# Design review: a nanobody against a Faecalibacterium Hpt domain

This site on a Faecalibacterium Hpt domain asks a binder to cover a largely helical surface where alanines, methionines and an isoleucine lie among charged residues. Alanine offers little to grip, and charged groups are costly to bury without a partner. All binding outcomes here, like the structures behind them, are computed rather than measured.

Target sequence: MNGDYNNVLSRFYDEAMIKRLLGRFIGDTSFRALEQAMAEGDVQAAFNAAHTLRGVCQSLSFTQLCGTLDPITEALRGGNIAAAAADMDKAKREYDVTLSAIRACMEN

Starting nanobody: QVQLVESGGGLVQAGGSLRLSCAASGFIVSKVSMYWYRQAPGKEREWVAAILPAGGRLEYADSVKGRFTISRDNAKNTVYLQMNSLKPEDTAVYYCYVIYGGMYWGQGTQVTVSA

In silico complex, binder last:
Amino acid sequence: MNGDYNNVLSRFYDEAMIKRLLGRFIGDTSFRALEQAMAEGDVQAAFNAAHTLRGVCQSLSFTQLCGTLDPITEALRGGNIAAAAADMDKAKREYDVTLSAIRACMEN
Amino acid sequence: QVQLVESGGGLVQAGGSLRLSCAASGFIVSKVSMYWYRQAPGKEREWVAAILPAGGRLEYADSVKGRFTISRDNAKNTVYLQMNSLKPEDTAVYYCYVIYGGMYWGQGTQVTVSA
């Protein structure tokens, strides 16, 4: 009896929480901010955006996107914007895949 | 809209030089970071050089430092890669790359360095 009640609450709570967190990701502008800072050569702004986006991805368990952002964030922490730019294409591809999956999920 | 067209590739003997050009349209090259990448057969693309906007800081991959020079001509809206002391290991398709409202690649230009 307790397992059925807890299972329903866990499942229901997971769905509502997941949709709320996914909506937050769609509204997040950190990838655009990262792109803009990279275009302008602003290492500090790029680091701040990458660090923020990585934190959002960690809280949502987007492991693949986090994996692409880790080397970017560490390059920018070290002041090396050119090295970070080398990995931006991979990060964009994974970001677009993640965003498409979220939008498909939210439409149901 | 954003377009990058590379040129200047060719066949050259080891120790020789080439100058690649990347003609850009849809943005101003002096206002954004510009990059060169290369891709050898069967390998992933690798970063080669970067030129940052205003101040013009230049960055190079370790494998090309001292041999390659990135520059730009703002009047022609064009970025260059001067490649000196070429080695067979430099054989690749060379791509111009920009981050400006997205990531954009040129079509590439082949560089072949014979022993």
């Amino acid at each position: 009896m307790n397992g059925d009640y807890n299972n329903v609450l866990s499942r229901f709570y997971d769905e509502a929480m997941i949709k709320r967190l996914l909506g937050r990701f769609i509204g997040d502008t950190s990838f655009r901010a990262l792109e803009q800072a990279m275009a302008e050569g602003d290492v500090q702004a790029a680091f701040n955006a990458a660090h923020t986006l990585r934190g959002v991805c960690q809280s949502l368990s987007f492991t693949q996107l986090c994996g692409t952002l880790d080397p970017i964030t560490e390059a920018l922490r070290g002041g090396n914007i050119a090295a970070a730019a080398a990995d931006m294409d991979k990060a964009k591809r994974e970001y677009d895949v993640t965003l498409s999956a979220i939008r498909a999920c939210m439409e149901n | 809209q954003v377009q990058l067209v590379e040129s200047g590739g060719g066949l050259v003997q080891a120790g020789g030089s080439l100058r690649l050009s990347c003609a850009a349209s849809g943005f101003i090259v002096s206002k954004v970071s510009m990059y060169w990448y290369r891709q050898a057969p069967g390998k992933e693309r690798e970063w080669v050089a970067a030129i940052l906007p205003a101040g013009g800081r230049l960055e190079y991959a370790d494998s090309v430092k001292g041999r390659f020079t990135i520059s730009r001509d703002n009047a022609k809206n064009t970025v260059y890669l001067q490649m000196n002391s070429l080695k067979p290991e430099d054989t690749a398709v060379y791509y111009c790359y920009v981050i400006y409202g997205g990531m954009y690649w040129g079509q590439g230009t082949q560089v072949t360095v014979s022993a």

Numbering is sequential along each chain and follows no antibody scheme. Target residues are always labelled as such; all others belong to the binder.

At the start, CDR1 and CDR2 meet the end of a helix around target Ala39 and Gly41, while CDR3 reaches target Glu35, Met38, Met88 and Lys92. Framework residues Trp47, Tyr37 and Trp105 lie along target Ala82, Ala86 and Asp89. Each round edits the incumbent, the best design so far, and is judged against it.

## Round 1: Tyr100→Ile

Tyr100 in CDR3 has no steady contact with the target. Its replacement by isoleucine is predicted to be tolerated, with no real change, so the starting design stays. Ile100 only grazes target Ala39, which suggests that neither side chain contributes much.

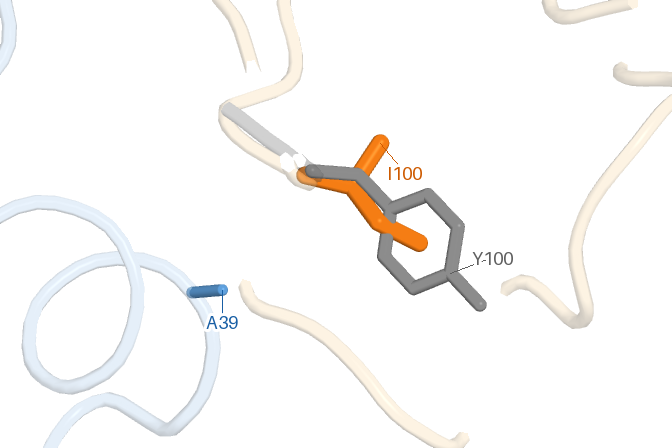
Tyr100→Ile beside target Ala39, with the old side chain gray, the new one orange and the target blue. Dashes in these pictures mark polar contacts in a single prediction; the discussion ignores those that don't recur across predictions.

## Round 2: Lys31→Arg and Gly101→Arg

Lys31 in CDR1 brushes target Ala39, and Gly101 in CDR3 brushes target Glu35. Together the edits are predicted to be advantageous, and this variant becomes the incumbent.

The arginines keep the same light contacts, while Trp105 stops packing against target Asp89. Added positive charge may suit the nearby target glutamates, but the contacts do not explain the gain, and neither edit is isolated.

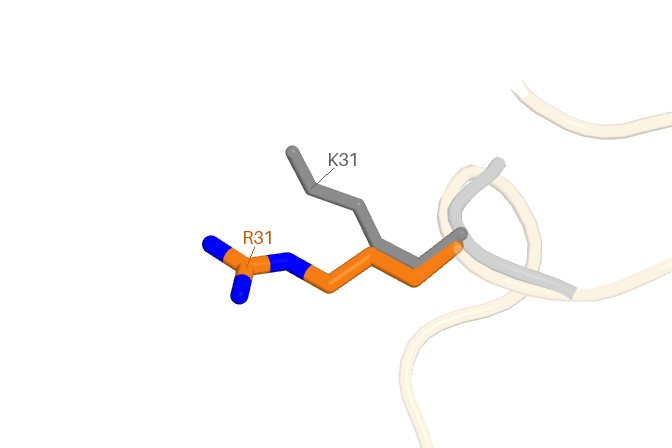
Lys31→Arg, with no target residue near enough to draw.

## Round 3: Tyr97→Phe and Ile99→Val

In CDR3, Tyr97 rests on target Ala85 and hydrogen-bonds to its backbone, while Ile99 sits against target Glu35, Met38, Ala85 and Met88. The pair is predicted to be severely damaging, and the incumbent stands.

No reliable binding arrangement emerges. Phenylalanine lacks the hydrogen-bonding hydroxyl and valine is a carbon smaller than isoleucine; either loss could be responsible.

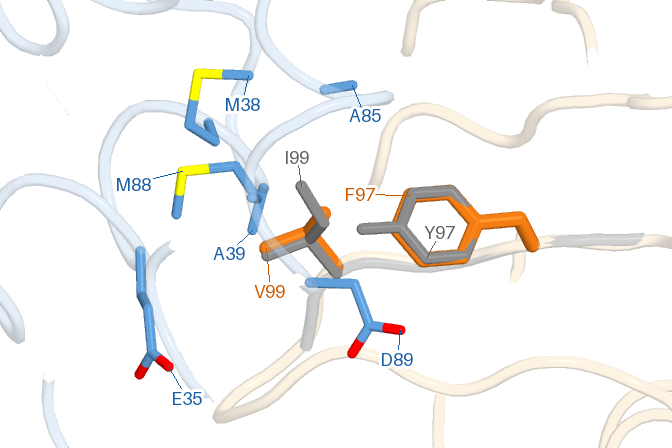
Tyr97→Phe and Ile99→Val overlaid on the incumbent's pose, near target Glu35, Met38, Ala85 and Met88.

## Round 4: Leu52→Gly

In the incumbent, Leu52 of CDR2 only skims target Gly41. Removing its side chain is predicted to be damaging, so leucine stays. Gly52 has no steady target contact. Since so little contact is lost, extra loop flexibility may be part of the cost.

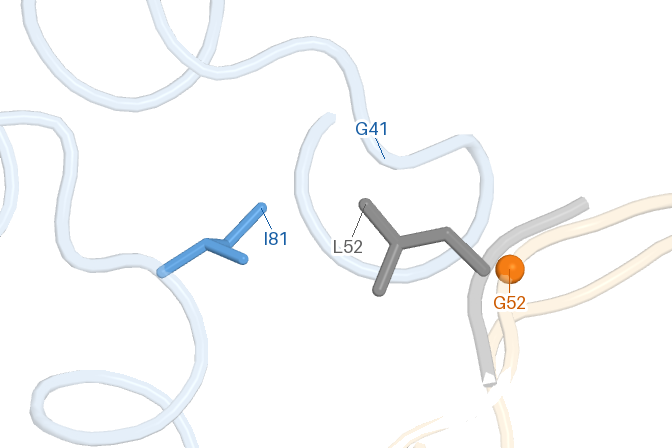
Leu52→Gly with target Gly41 and Ile81.

## Round 5: Leu52→Trp

The same leucine, lightly touching target Gly41, now becomes a large aromatic residue. This edit is predicted to be damaging and is not kept. Trp52 does lie against target Gly41 and Ile81, so the contacts alone do not account for the result. Fitting the ring into these surroundings may carry an offsetting cost.

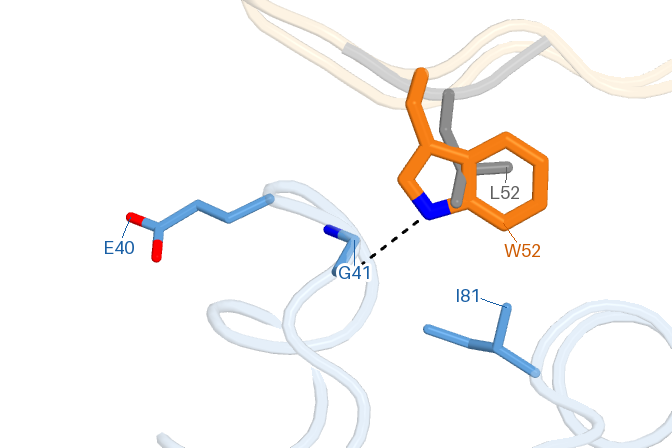
Leu52→Trp with target Glu40, Gly41 and Ile81.

## Round 6: Ser33→Met, Pro53→Arg, Gly56→Asn and Tyr100→Leu

Ser33 in CDR1 shares a backbone-to-backbone hydrogen bond with target Ala39, and Pro53 in CDR2 leans on target Glu40. Gly56 in CDR2 and Tyr100 in CDR3 have no steady partners. Predicted to be advantageous as a set, all four edits enter the incumbent.

Met33 keeps the backbone bond and adds packing against target Gly41. Arg53 grazes target Glu40, Leu100 grazes target Glu35, and Asn56 stays free. Elsewhere, the Gly102 backbone bonds to target Glu35, and Arg101 settles against target Arg32 despite their like charges. Fuller packing and a reseated CDR3 are plausible causes, but no single edit can take the credit.

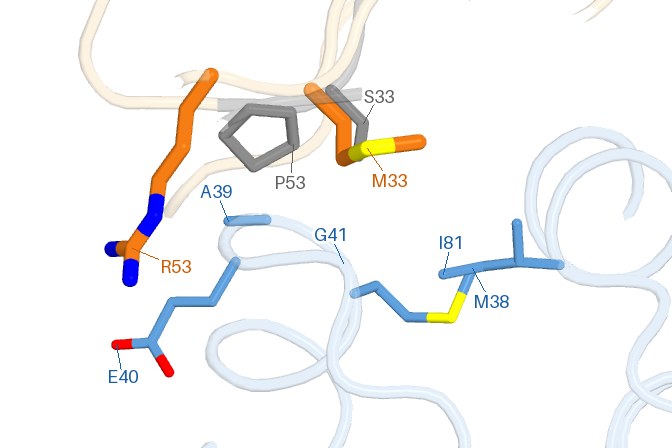
Ser33→Met and Pro53→Arg with target Met38, Ala39, Glu40, Gly41 and Ile81.

## Round 7: Leu52→Ser and Gly102→Asn

Leu52 now lacks a steady target contact, while Gly102 in CDR3 hydrogen-bonds through its backbone to target Glu35. The combination is predicted to be damaging and is dropped.

Ser52 finds no partner. Asn102 loses the backbone bond and only brushes target Glu35 and Lys92, and Ile99 slips off that glutamate. Glycine may permit a close approach that asparagine disturbs, although the serine could also contribute.

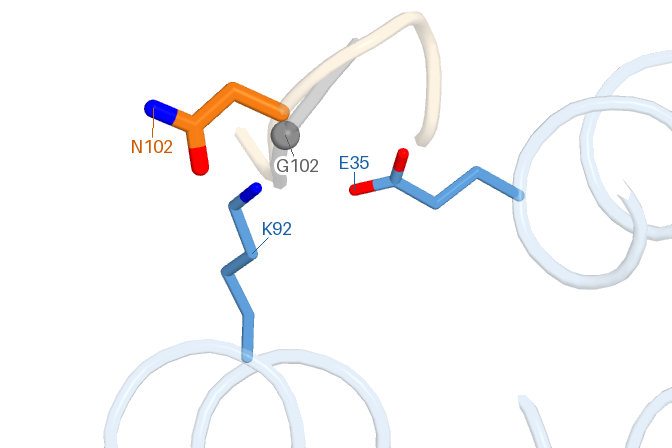
Gly102→Asn with target Glu35 and Lys92.

## Round 8: Tyr97→Trp and Arg101→Tyr

Tyr97 holds target Ala85 by packing and a hydrogen bond to its backbone; Arg101 lies against the similarly charged target Arg32. The prediction is that these edits are severely damaging, so neither is kept.

The variant cannot be placed confidently on the target. Tryptophan probably cannot reproduce tyrosine's bonding geometry, and the arginine's packing may also be missed. Any relief of charge repulsion is not enough to compensate.

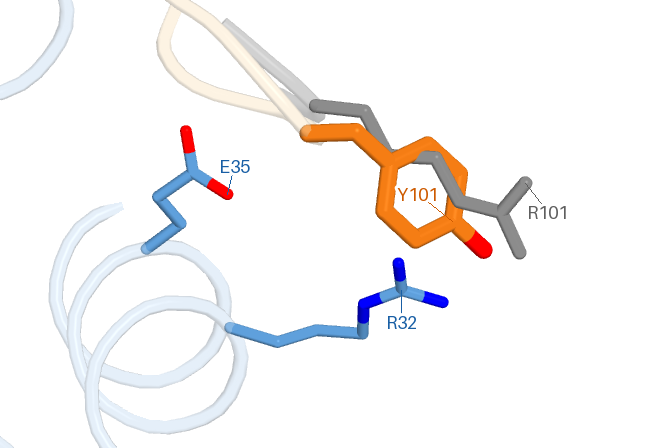
Arg101→Tyr with target Arg32 and Glu35.

## Round 9: Ile99→Pro

Ile99 spans two helices, touching target Glu35 and Met38 on one and target Ala85 and Met88 on the other. Proline here is predicted to be severely damaging, and the incumbent is unchanged.

This edit alone leaves no dependable pose. Proline reaches less far, lacks a backbone NH and constrains the chain, so lost packing and a distorted CDR3 are both plausible.

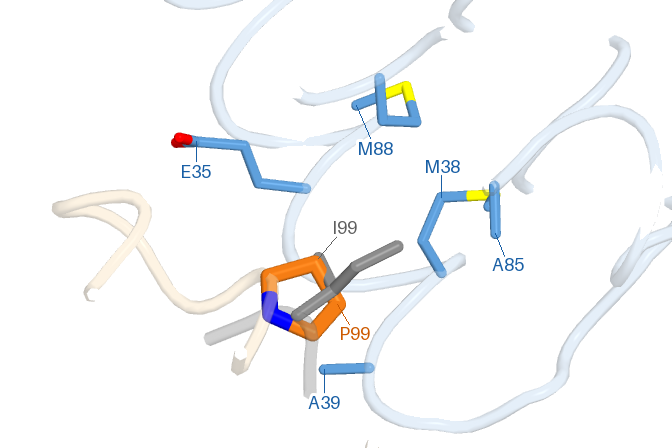
Ile99→Pro with target Glu35, Met38, Ala85 and Met88.

## Round 10: Ile99→Pro and Leu100→Trp

Ile99 covers the patch around target Met38 and Met88, whereas Leu100 just reaches target Glu35. Changing both is predicted to be severely damaging, and the variant is set aside. Its placement is again unresolved. The proline probably suffices to explain this, and a larger neighbor provides no rescue.

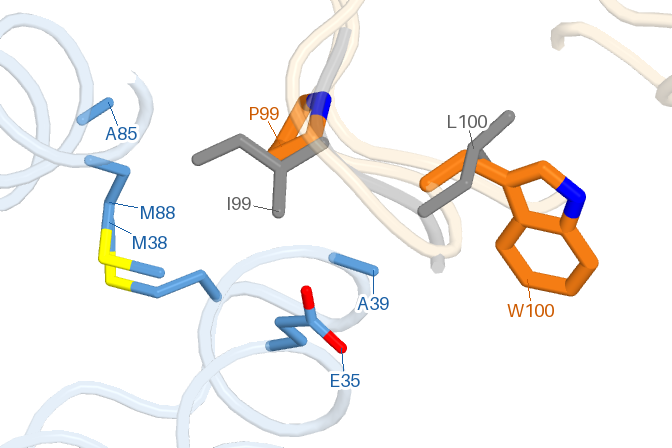
Ile99→Pro and Leu100→Trp overlaid on the incumbent's pose, near target Glu35, Met38, Ala85 and Met88.

## Round 11: Tyr35→Pro and Ile99→Val

Tyr35 in CDR1 covers target Ala82 and Ala85, and Ile99 contacts target Glu35, Met38, Ala85 and Met88. With the pair predicted to be severely damaging, the incumbent remains.

Pro35 merely grazes target Ala82, and Val99 retains only target Glu35 and Met38. Met33 gains packing against target Ile81 and Ala82, and Trp47 against target Asn80. These additions apparently cannot replace the hold on target Ala85 and Met88, though each edit's share is unknown.

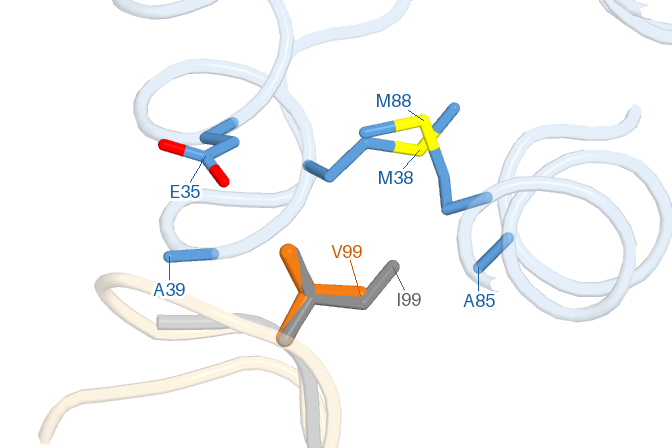
Ile99→Val with target Glu35, Met38, Ala85 and Met88.

## Round 12: Leu52→Trp

Leu52 has no steady target contact in the incumbent, which carries the round 6 edits. Here tryptophan is predicted to be advantageous, and it is carried forward.

Trp52 rests against target Ile81, a suitable nonpolar partner for its ring. The same edit is predicted to be damaging in round 5, where it also reaches that residue, so context matters. Nearby Met33 or the loss of Pro53 may let the ring fit more comfortably.

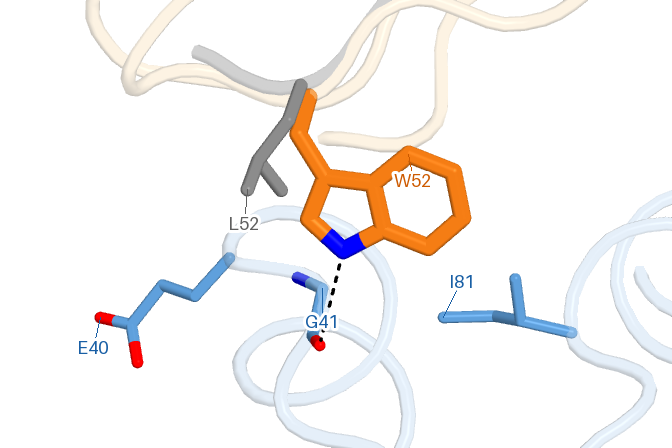
Leu52→Trp with target Glu40, Gly41 and Ile81.

## Round 13: Val32→Trp and Tyr97→Asp

Val32 in CDR1 sits against target Ala39, and Tyr97 packs and hydrogen-bonds at target Ala85. These edits are predicted to be severely damaging and are discarded. No trustworthy pose results. Tryptophan may crowd the helix end, while aspartate replaces an aromatic ring with a short, charged group that is costly to bury.

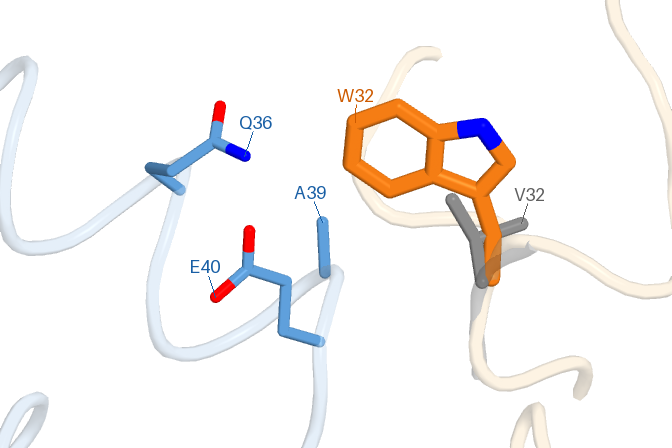
Val32→Trp overlaid on the incumbent's pose, near target Gln36, Ala39 and Glu40.

## Round 14: Arg53→Glu, Tyr97→Asp, Ile99→Leu and Met103→Leu

Arg53 now lies against target Glu40. In CDR3, Tyr97 engages target Ala85, Ile99 covers the patch around target Met38, and Met103 runs along target Met88, Asp89 and Lys92. The set is predicted to be severely damaging, leaving the incumbent in place.

No contacts can be assigned with confidence. New negative charges may be repelled by the target's acidic residues, and the leucines may fit poorly, but these effects cannot be separated.

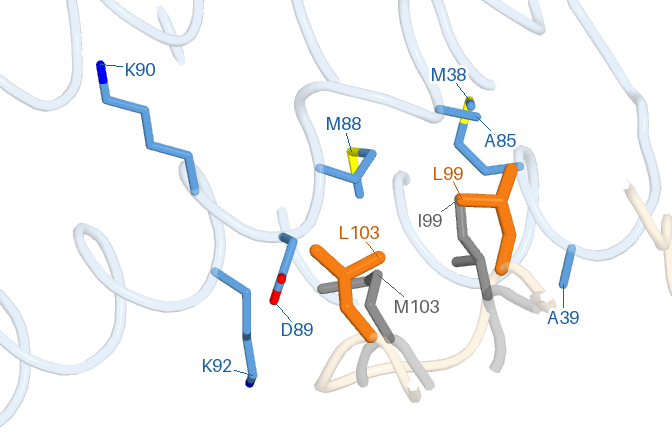
Ile99→Leu and Met103→Leu overlaid on the incumbent's pose, near target Met38, Ala85, Met88, Asp89 and Lys92.

## Round 15: Ala54→Asp

Ala54 in CDR2 makes no lasting contact with the target. Aspartate is predicted to be tolerated, with essentially no change, and is not adopted. Asp54 also lacks a target partner, so its charge probably stays in solvent.

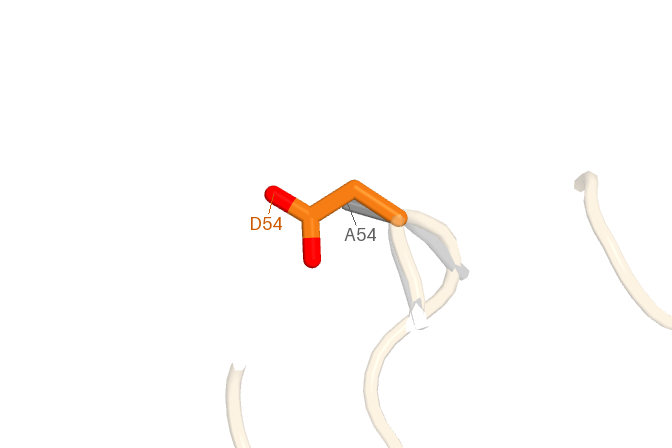
Ala54→Asp, with no target residue near enough to draw.

## Round 16: Ile28→Thr

Ile28 in CDR1 has no steady target partner. The edit is predicted to be neutral, and the incumbent keeps isoleucine. Thr28 likewise stays off the interface, which probably explains why a smaller, more polar residue matters little.

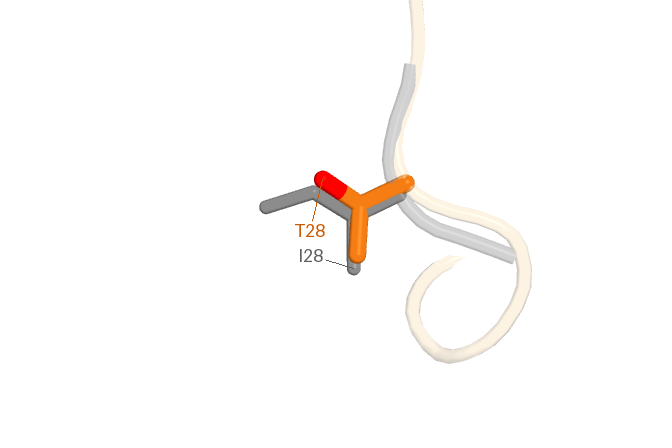
Ile28→Thr, with no target residue near enough to draw.

## Round 17: Val32→Asn and Met103→Phe

Val32 rests on target Ala39, and Met103 on target Met88, Asp89 and Lys92. Replacing both is predicted to be severely damaging, so neither edit is retained.

Phe103 keeps those partners and adds target Phe31 and Glu35. Asn32, however, only skims target Ala39, and Met33 loses its backbone bond to that residue. Ile99 trades target Glu35 for target Ala39. The polar asparagine or the bulky ring may shift the binder enough to outweigh the extra packing.

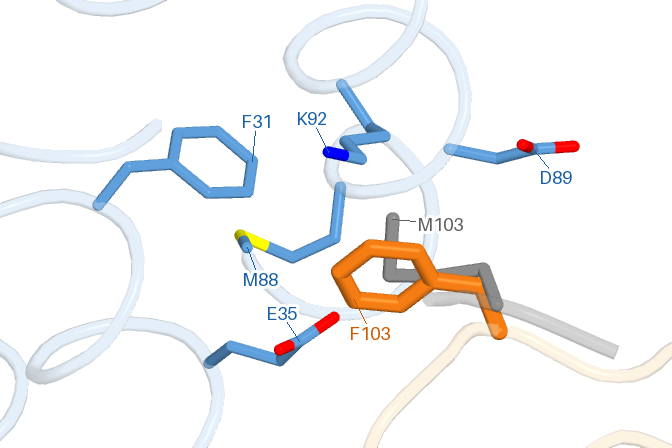
Met103→Phe with target Phe31, Glu35, Met88, Asp89 and Lys92.

## Round 18: Val32→Met, Tyr35→Thr, Tyr97→Phe and Arg101→Asp

Val32 contacts target Ala39, Tyr35 covers target Ala82 and Ala85, Tyr97 packs and bonds at target Ala85, and Arg101 adjoins target Arg32. Collectively the edits are predicted to be severely damaging, and the incumbent stands.

The variant has no well-defined pose. Aspartate could in principle pair with target Arg32, but any benefit may be overwhelmed by altered CDR1 packing and the missing Tyr97 hydroxyl.

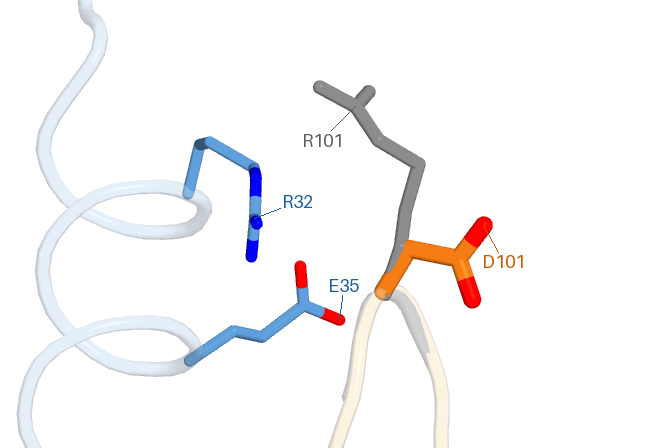
Arg101→Asp overlaid on the incumbent's pose, near target Arg32 and Glu35.

## The resulting design

The best design overall comes from round 12. It is predicted to be far better than the start and has a confidently modelled interface. It carries Lys31→Arg, Ser33→Met, Leu52→Trp, Pro53→Arg, Gly56→Asn, Tyr100→Leu and Gly101→Arg.

Final sequence: QVQLVESGGGLVQAGGSLRLSCAASGFIVSRVMMYWYRQAPGKEREWVAAIWRAGNRLEYADSVKGRFTISRDNAKNTVYLQMNSLKPEDTAVYYCYVILRGMYWGQGTQVTVSA

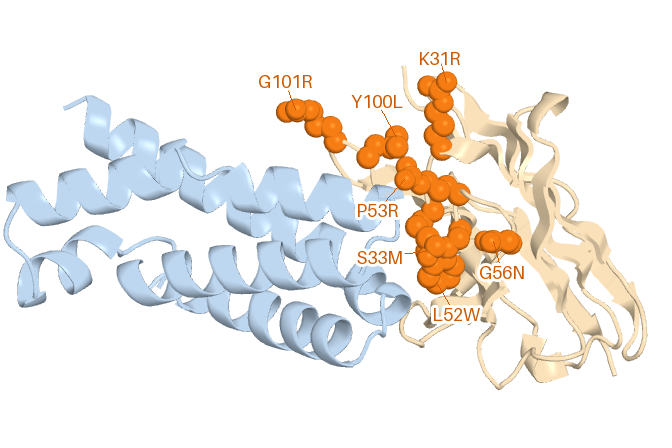
The final complex, with the target pale blue, the binder pale orange and side chains that differ from the start as orange spheres.

## What this target wants from a binder

The predictions favor closely fitted nonpolar side chains, supported by hydrogen bonds to the target backbone. Ile99 bridges target Met38 and Met88, with flexible Met103 alongside. Aromatic Tyr35, Tyr37, Trp47 and Tyr97 cover target Ala82, Ala85 and Ala86, where Tyr37 and Tyr97 also bond to the backbone, and Trp105 bonds to target Asp89. Every variant that changes Tyr97 or Ile99 is predicted to fare far worse, although only Ile99→Pro is tested alone. The framework positions are untested.

Around target Ala39, the favored designs keep compact Val32 and the backbone bond from Met33. They also keep glycine at 102, whose backbone bonds to target Glu35. Tryptophan at 52 is favored only once the round 6 edits are present. Positions 28, 54 and 100 appear permissive for the substitutions tried singly.

The predictions argue against proline at 99 and, on the evidence of combined edits, against trimming the interface tyrosines or replacing Val32. They also caution against judging an edit by added contact or charge matching alone: the favored designs preserve the central packing and backbone bonds while changing the residues around them.